The target was an XRE family transcriptional regulator from Bacteroidales.

Target sequence: MKTEDKPNPLNRIKAVLAEKQISAKQLASAIGRNETSVSRWCNNRIQPSVTQLQEIALFLDVDMRELLCSTKNIDV

Starting nanobody (VHH), numbered sequentially along the chain: EVQLVESGGGLVQAGGFLRLSCELRGSHRSLPLMAWFRQAPGKEREFVAGMKATAKYAEFVKGRFTISRDNAKSTVYLQMSSLKPEDTAIYFCARATTRRRWDSAESYDYWGRGTQVTVSS

Folding the sequences together gives this model.
Amino acid sequence: MKTEDKPNPLNRIKAVLAEKQISAKQLASAIGRNETSVSRWCNNRIQPSVTQLQEIALFLDVDMRELLCSTKNIDV
Amino acid sequence: EVQLVESGGGLVQAGGFLRLSCELRGSHRSLPLMAWFRQAPGKEREFVAGMKATAKYAEFVKGRFTISRDNAKSTVYLQMSSLKPEDTAIYFCARATTRRRWDSAESYDYWGRGTQVTVSS
């Protein structure tokens, strides 16, 4: 169910985790964060810092730009 | 303060096995890329194995070594089997949080002091 209060997603962390078949728990453990914070990132409730995106991208072996949603031409 | 502490090295006969451990200690517990390098006397330090979400191995490993991690303990392991005298070296643990190249020593921002592995014939 969609809510009117949910922000437009800015990160694709959840999608990339699914593509790599990595759990949020595995990510949290690898970068020294609790699962609650990772869950909030995955749901776009909060955003990781740029430094945290860099660590996430390193662990997942992707370019950190893959962890971000496009903001160009969203209203097209 | 970040410190990498290796253990598990020693003297072993050819064909034997060892398990090296590397614990990340300190206030920063992130280990997105961990790796083992080795350096034999008179040679350059060389990549052995690395661990992100998945593992990568140097060609000379040929399935004899397995890298693994226990993130709850902030520890990475190198299980070494079918050891040969040419595996004799100081083995170093390293961590990176930013750079991507697994097999480049320049990617790693912290290094342990190393643990000696000696394989006798």

All structures and outcomes described here were computed, and none was tested by experiment.

## Variant 1: Ser30→Ala

Ser30, in CDR1 of the binder, lay against target Ile31 and formed a hydrogen bond with target Glu55. Its replacement by alanine was predicted to destabilize the complex relative to the starting design, which served as the first reference. The variant could not be placed reliably on the target. Alanine lacks only the serine hydroxyl, which suggested that the bond to Glu55 helped to anchor the loop.

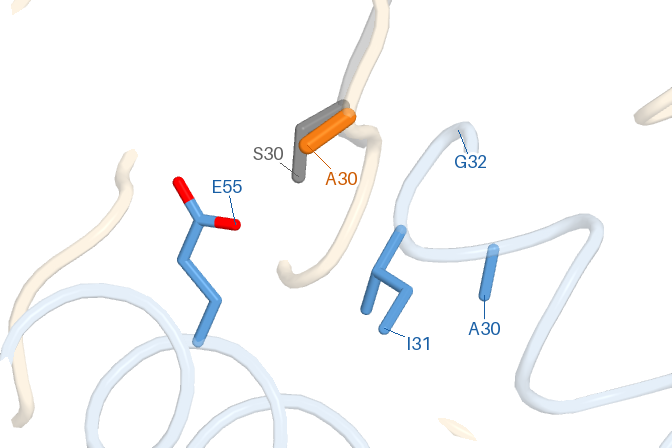
Ser30→Ala, with the old side chain in gray, the new one in orange, and target Ala30, Ile31, Gly32 and Glu55 in blue. Each close-up shows one of several predicted models, with close polar atoms joined by dashes; some don't hold up in repeat predictions, and the text doesn't count them.

## Variant 2: Ser30→Thr

Threonine retained a hydroxyl at the position bonded to target Glu55 and added a methyl group. Predicted affinity fell sharply, and again no dependable binding mode emerged. A hydroxyl alone was evidently insufficient, perhaps because the space beside target Ile31 could not accept a β-branched side chain.

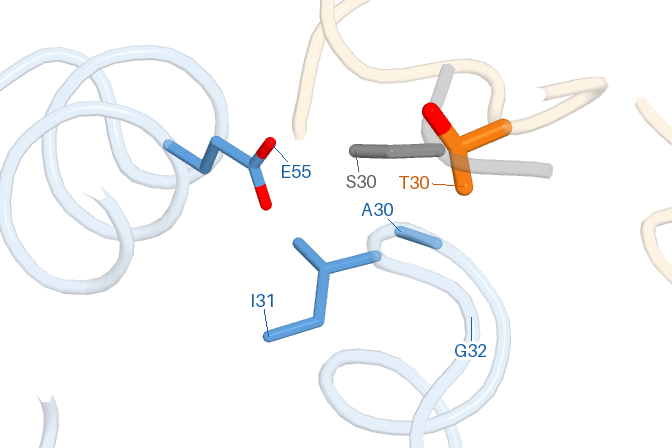
Ser30→Thr beside target Ala30, Ile31, Gly32 and Glu55.

## Variant 3: Leu31→Met

Leu31 of CDR1 met the target through a main-chain hydrogen bond with Ala30. Methionine was predicted to be beneficial, and this variant became the reference. Met31 made the same backbone bond and no new contact, so the interface offered no clear explanation for the gain.

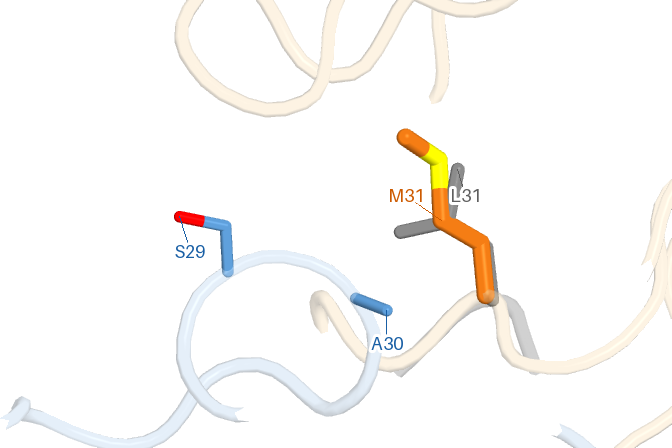
Leu31→Met with target Ser29 and Ala30.

## Variant 4: Pro32→Glu

In the new reference, Pro32 of CDR1 rested on Glu55, Leu58 and Phe59, along one face of a target helix. Glutamate was predicted to be severely damaging, and it left the binder without a well-defined orientation. A carboxylate here would probably be repelled by Glu55 and poorly solvated beside the two hydrophobic residues.

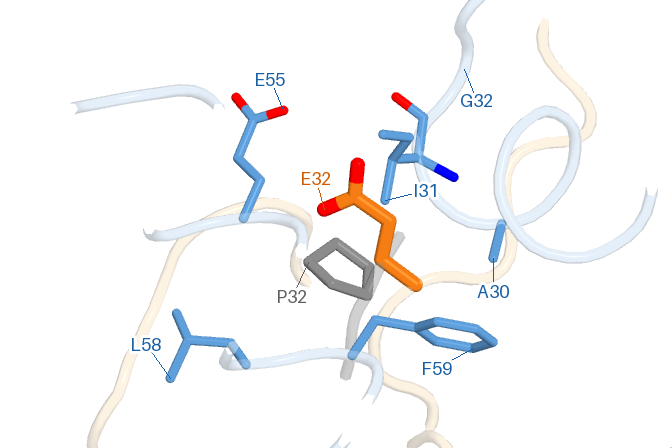
Pro32→Glu among target residues including Ile31, Glu55, Leu58 and Phe59.

## Variant 5: Ala96→Leu

Ala96 of CDR3 only grazed target Leu58. The leucine variant was inferior by the score. The larger side chain engaged Leu58 no better, and the changes appeared elsewhere: binder Asn71 and Arg99 gained hydrogen bonds to target Ser29 and Gln54, respectively, while binder Arg100 lost its bond to the backbone of target Val62. Leucine may have disturbed the loop without adding useful packing.

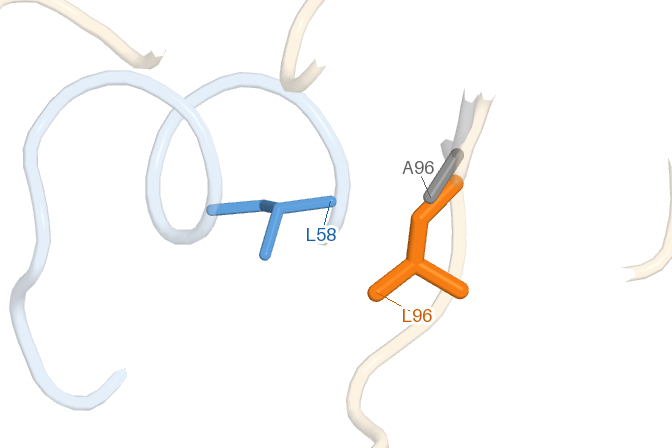
Ala96→Leu near target Leu58.

## Variant 6: Ala96→Asn

The same alanine, at the margin of target Leu58, was next exchanged for polar asparagine. This substitution was predicted to be neutral and was not carried forward. Contact with Leu58 remained slight, and the bond from binder Arg100 to target Val62 was again lost. That loss alone was therefore unlikely to explain the cost of leucine.

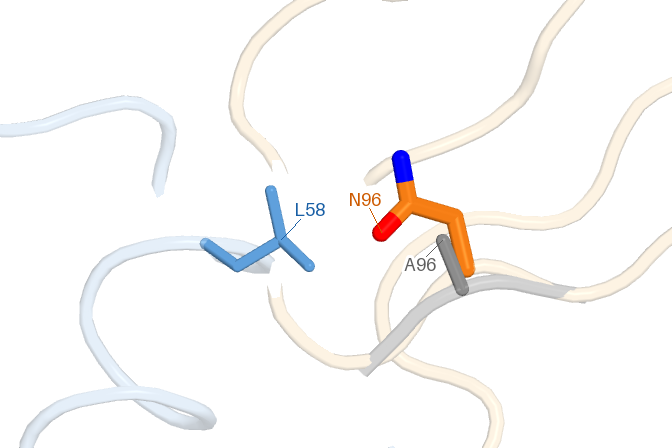
Ala96→Asn near target Leu58.

## Variant 7: Arg100→Ile

Arg100 of CDR3, hydrogen-bonded to the main chain of target Val62, was itself replaced by isoleucine. The substitution was predicted to destabilize the complex greatly. Ile100 made only glancing contact with target Leu58. Since the Val62 bond had seemed dispensable in variant 6, the short, β-branched side chain may also have suited the loop poorly.

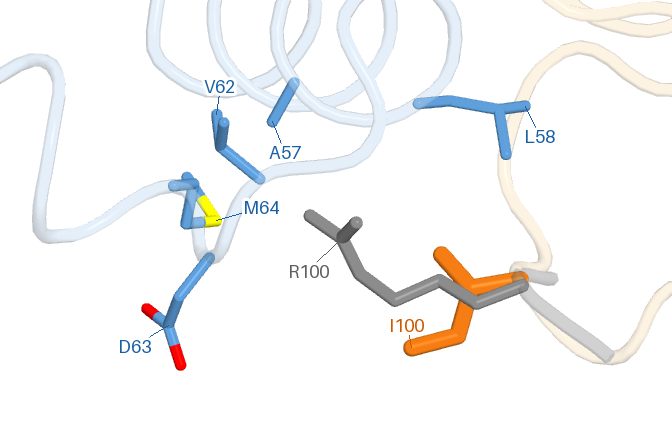
Arg100→Ile with target Ala57, Leu58, Val62, Asp63 and Met64.

## Variant 8: Leu33→Arg

Leu33 of CDR1 made a hydrophobic contact with target Leu58. With arginine in its place, predicted affinity fell steeply, and no convincing arrangement of the complex was obtained. The likely cause was the exchange of a leucine pair, which excludes water favorably, for a charged group pressed against a nonpolar surface.

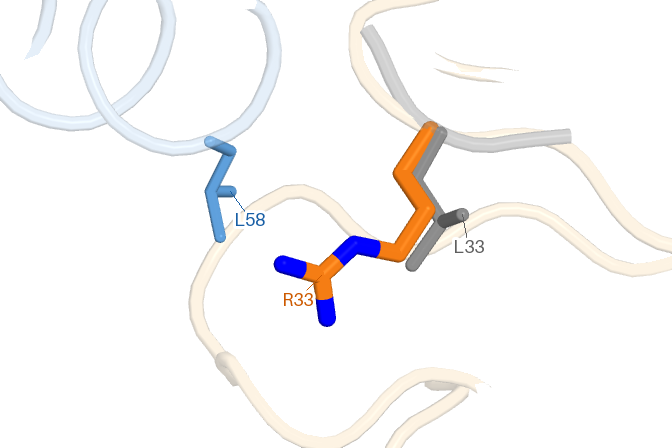
Leu33→Arg opposite target Leu58.

## Variant 9: Arg100→Tyr

Tyrosine was substituted for the binder arginine that reached the backbone of target Val62. It was predicted to be tolerated, without an advantage, and the reference kept Arg100. Tyr100 formed hydrogen bonds to the main chain of target Gln54 and Leu58 and lay against Ala57 and Leu58. Unlike isoleucine, tyrosine combines reach with a polar tip, and its new contacts plausibly made up for the old one.

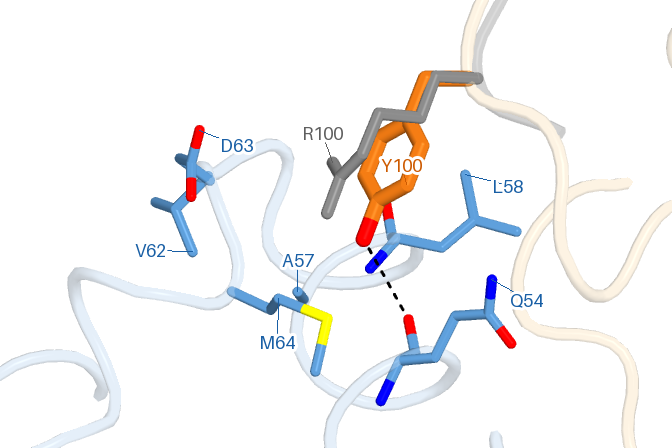
Arg100→Tyr with target residues including Gln54, Ala57, Leu58 and Val62.

## Variant 10: Lys52→Tyr

Lys52 of CDR2 ran alongside target Leu58, Phe59 and Asp61 and formed a salt bridge with the aspartate. Tyrosine was predicted to be deleterious. It touched the same three residues, and binder Asn71 gained a hydrogen bond to target Ser29, but the salt bridge was gone. The ring probably occupied the space beside Asp61 without offering a compensating charge.

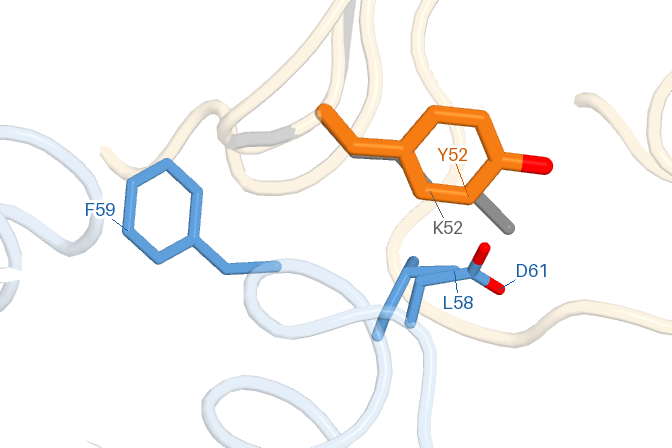
Lys52→Tyr beside target Leu58, Phe59 and Asp61.

## Variant 11: Ser30→Gly

Glycine removed the side chain with which binder Ser30 had engaged target Ile31 and Glu55. Predicted affinity fell. Gly30 merely brushed target Ala30, Ile31 and Gly32; binder Pro32 also lost contact with target Glu55, and binder Arg100 its bond to target Val62. Together with the alanine and threonine variants, this suggested a site that favored a small, unbranched side chain bearing a hydroxyl.

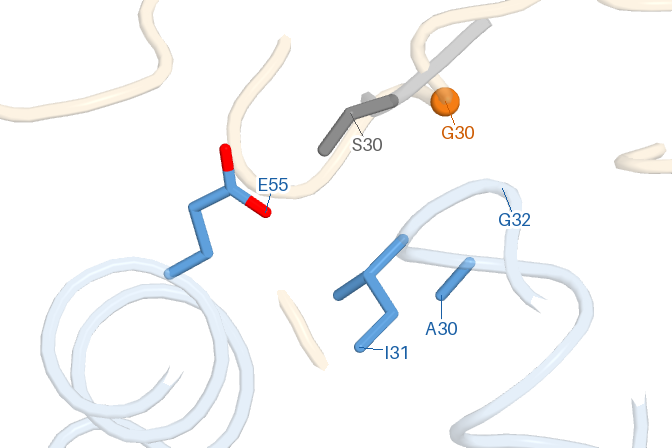
Ser30→Gly with target Ala30, Ile31, Gly32 and Glu55.

## Variant 12: Lys52→Ala + Thr54→Asn

Two CDR2 residues changed together. Lys52 had touched target Leu58 and Phe59 and paired with Asp61, whereas Thr54 had no persistent contact. The combination was predicted to stabilize the complex and joined Met31 in a new reference.

Ala52 retained contact only with Phe59, but other binder residues gathered around target Asp61: Asn54 formed a hydrogen bond, Lys56 supplied a salt bridge, and Trp102 settled against it. Binder Asn71 also bonded to target Ser29. Removing the long lysine may have made room for these partners, although the contributions of the two substitutions could not be separated.

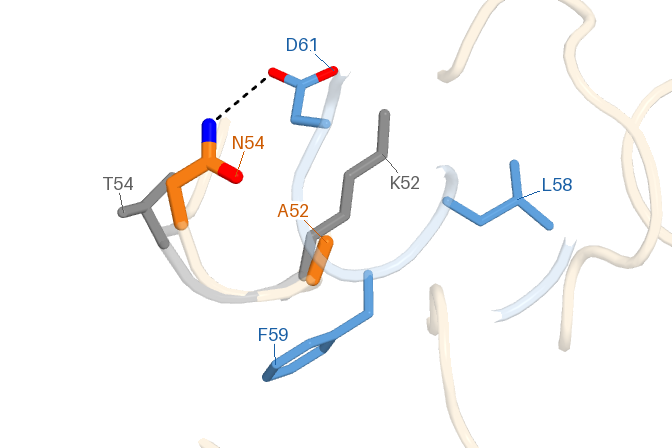
Lys52→Ala + Thr54→Asn with target Leu58, Phe59 and Asp61.

## Variant 13: Ala52→Tyr

The binder's new Ala52, in contact with target Phe59, was enlarged to tyrosine. By the score, the variant was far inferior. Tyr52 touched Phe59 and Asp61 and even formed a hydrogen bond with the latter, but binder Asn54 and Trp102 both lost their hold on that aspartate. The ring appeared to displace interactions worth more than those it supplied.

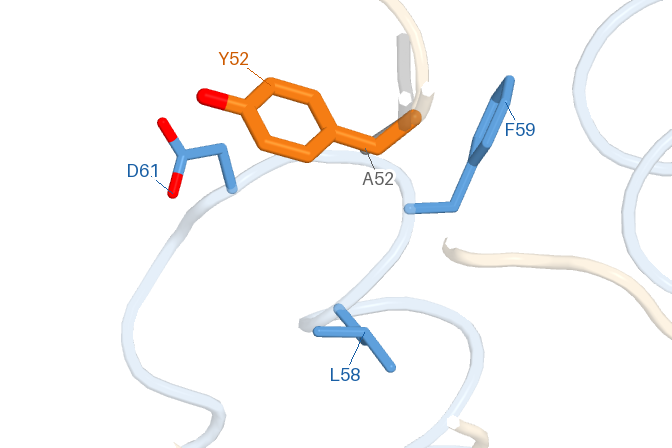
Ala52→Tyr beside target Leu58, Phe59 and Asp61.

## Variant 14: Asn54→Arg + Ala96→Lys

Positive charges replaced binder Asn54, which was bonded to target Asp61, and binder Ala96, which scarcely reached target Leu58. Predicted affinity was essentially unchanged, and neither substitution was retained. Arg54 bonded instead to the backbone of target Lys20, while Lys96 stayed at the fringe of Leu58. One hydrogen bond may have stood in for another, though opposing effects of the two substitutions could not be excluded.

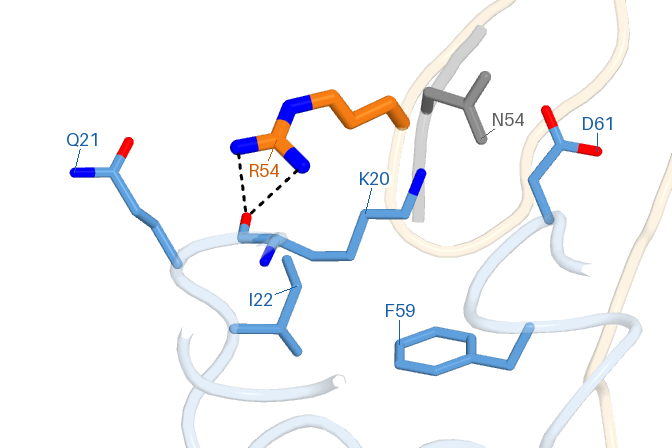
Asn54→Arg with target Lys20, Gln21, Ile22, Phe59 and Asp61.

## Variant 15: Ala52→Phe + Ala53→Trp

Both CDR2 alanines touched target Phe59; Ala53 also shared a main-chain hydrogen bond with it and contacted target Ile22. The aromatic pair was predicted to be strongly deleterious.

Phe52 lay against target Leu58 and Asp61. Trp53 spread over target Lys20, Ile22, Phe59 and Leu60, kept the main-chain bond and added one to the backbone of Leu60. Yet binder Asn54 and Trp102 again parted from Asp61. This resembled the effect of Tyr52 and pointed to crowding, although either substitution could have contributed.

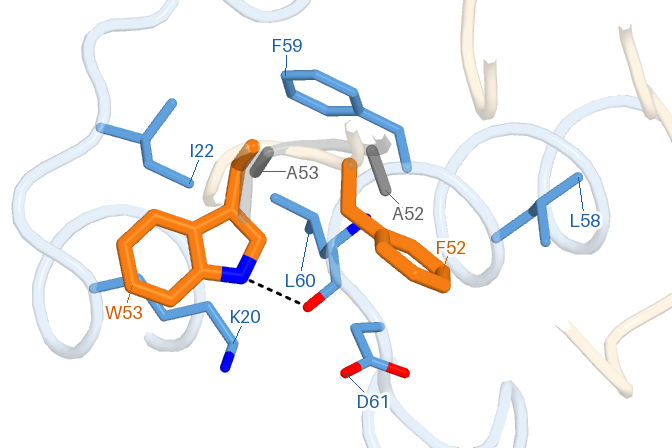
Ala52→Phe + Ala53→Trp with target Lys20, Ile22, Leu58, Phe59, Leu60 and Asp61.

## Variant 16: Pro32→Ile + Asn54→Tyr

This variant altered binder Pro32, seated on target Glu55, Leu58 and Phe59, and binder Asn54, a partner of target Asp61. The pair was predicted to be neutral, so the reference stood. Ile32 preserved the proline's contacts and added target Ile31. Tyr54 bonded to the backbone of target Lys20 and leaned on Lys20 and Ile22. The contrast with glutamate suggested that nonpolar character mattered more at position 32 than the proline ring, though isoleucine was not examined alone.

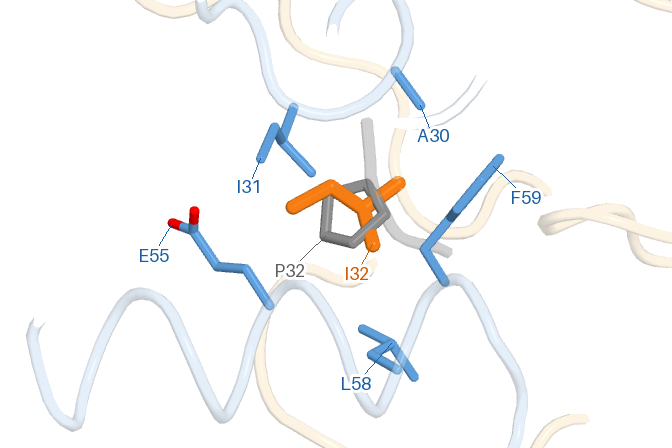
Pro32→Ile with target Ala30, Ile31, Glu55, Leu58 and Phe59.

## Variant 17: Ala53→Glu

Binder Ala53 sat against target Ile22 and Phe59, with its backbone bonded to that of Phe59. Glutamate was predicted to be highly damaging, and the position of the binder became uncertain. A carboxylate would probably be costly to bury against these hydrophobic residues, particularly with the negative charge of target Asp61 nearby.

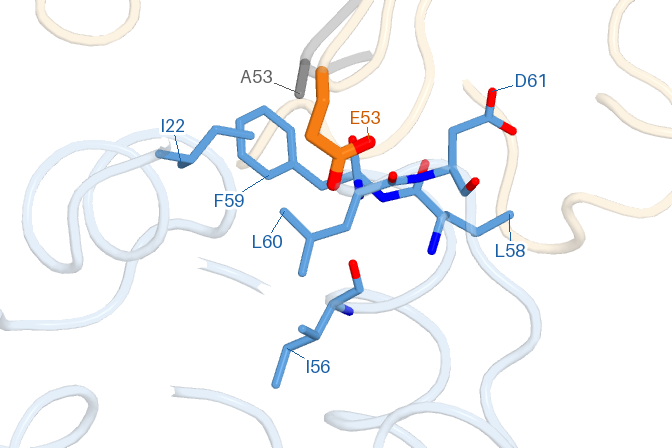
Ala53→Glu superimposed on the reference pose, with target Ile22, Ile56, Leu58, Phe59, Leu60 and Asp61.

## Variant 18: Ala52→Ile

Isoleucine introduced a branched aliphatic group where binder Ala52 met target Phe59. A large fall in predicted affinity followed. Ile52 contacted Phe59 and Asp61, while binder Asn54 and Trp102 lost their interactions with the aspartate. Because aliphatic and aromatic replacements caused the same losses, bulk was the most likely cause.

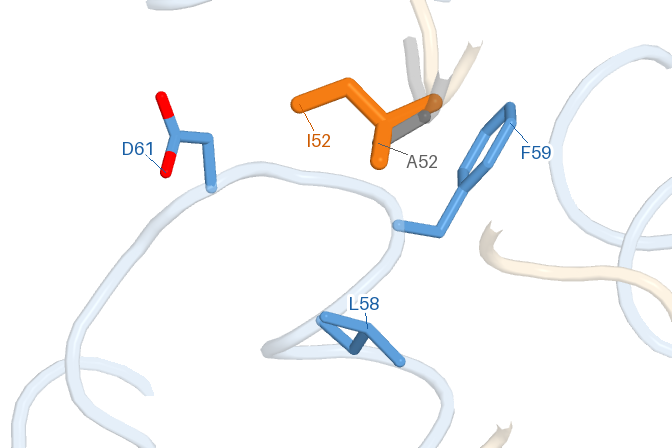
Ala52→Ile beside target Leu58, Phe59 and Asp61.

## Variant 19: Arg99→Ala

Arg99 of CDR3 made only marginal contact with target Gln54 and Leu58. Shortening it to alanine was predicted to be advantageous, and the substitution was kept. Ala99 fitted against Leu58, and binder Asn54 added close packing to its hydrogen bond with target Asp61. Removing a long, charged side chain that had no firm partner on the target may have let the loop seat more snugly.

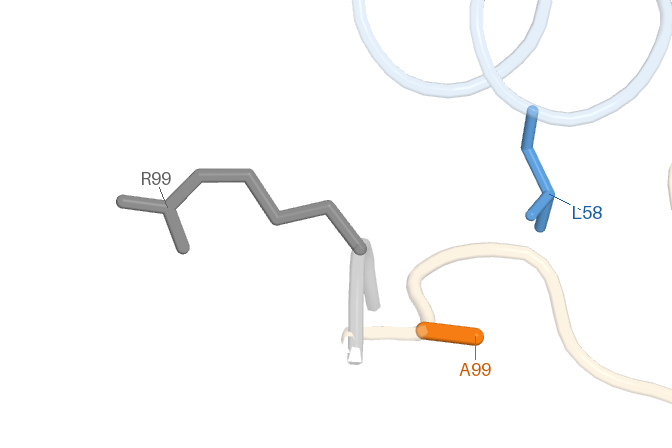
Arg99→Ala near target Leu58.

## The resulting design

Variant 19 was the best overall. It carried Leu31→Met + Lys52→Ala + Thr54→Asn + Arg99→Ala, was far superior to the starting design by the score, and had a confidently predicted interface.

Final sequence: EVQLVESGGGLVQAGGFLRLSCELRGSHRSMPLMAWFRQAPGKEREFVAGMAANAKYAEFVKGRFTISRDNAKSTVYLQMSSLKPEDTAIYFCARATTARRWDSAESYDYWGRGTQVTVSS

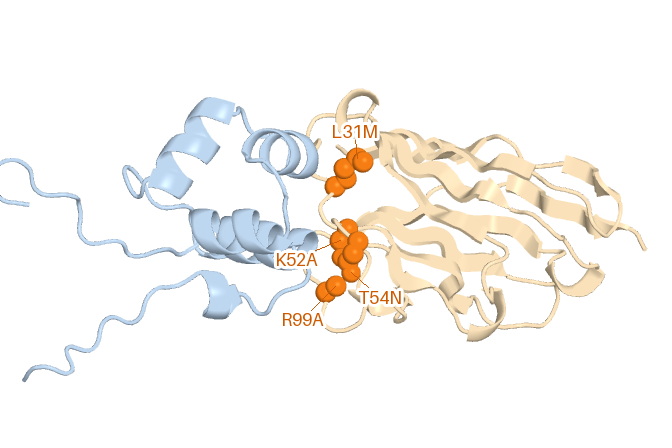
The whole final complex, with the target in pale blue, the binder in pale orange, and the side chains that differ from the start as orange spheres.

## What the target favored in a binder

The modelled interface centered on target Leu58 and Phe59, flanked by the acidic Glu55 and Asp61. Binder Pro32, Leu33, Ala52, Ala53 and Ala99 covered the hydrophobic pair, assisted by framework Arg69. Binder Thr97 and Thr98 met target Glu55 and Gln54, and framework Asn71 lay on target Ser29 and Ala30. Main-chain hydrogen bonds tied binder positions 31 and 53 to target Ala30 and Phe59.

In CDR1, the predictions favored serine at position 30, methionine over leucine at 31, and nonpolar side chains at 32 and 33. In CDR2, they favored alanines at 52 and 53, with room for Asn54, Lys56 and the CDR3 residue Trp102 to surround target Asp61. Position 54 accepted other hydrogen-bonding residues in paired substitutions. In CDR3, alanine was preferred to arginine at 99, and a long side chain with a polar tip, arginine or tyrosine, suited 100.

The predictions disfavored glutamate at 32 or 53 and arginine at 33, all of which brought charge onto the hydrophobic patch, as well as leucine at 96 and isoleucine at 100. They also consistently disfavored aromatic or branched bulk at 52, where a larger side chain could gain contacts of its own while costing its neighbors theirs.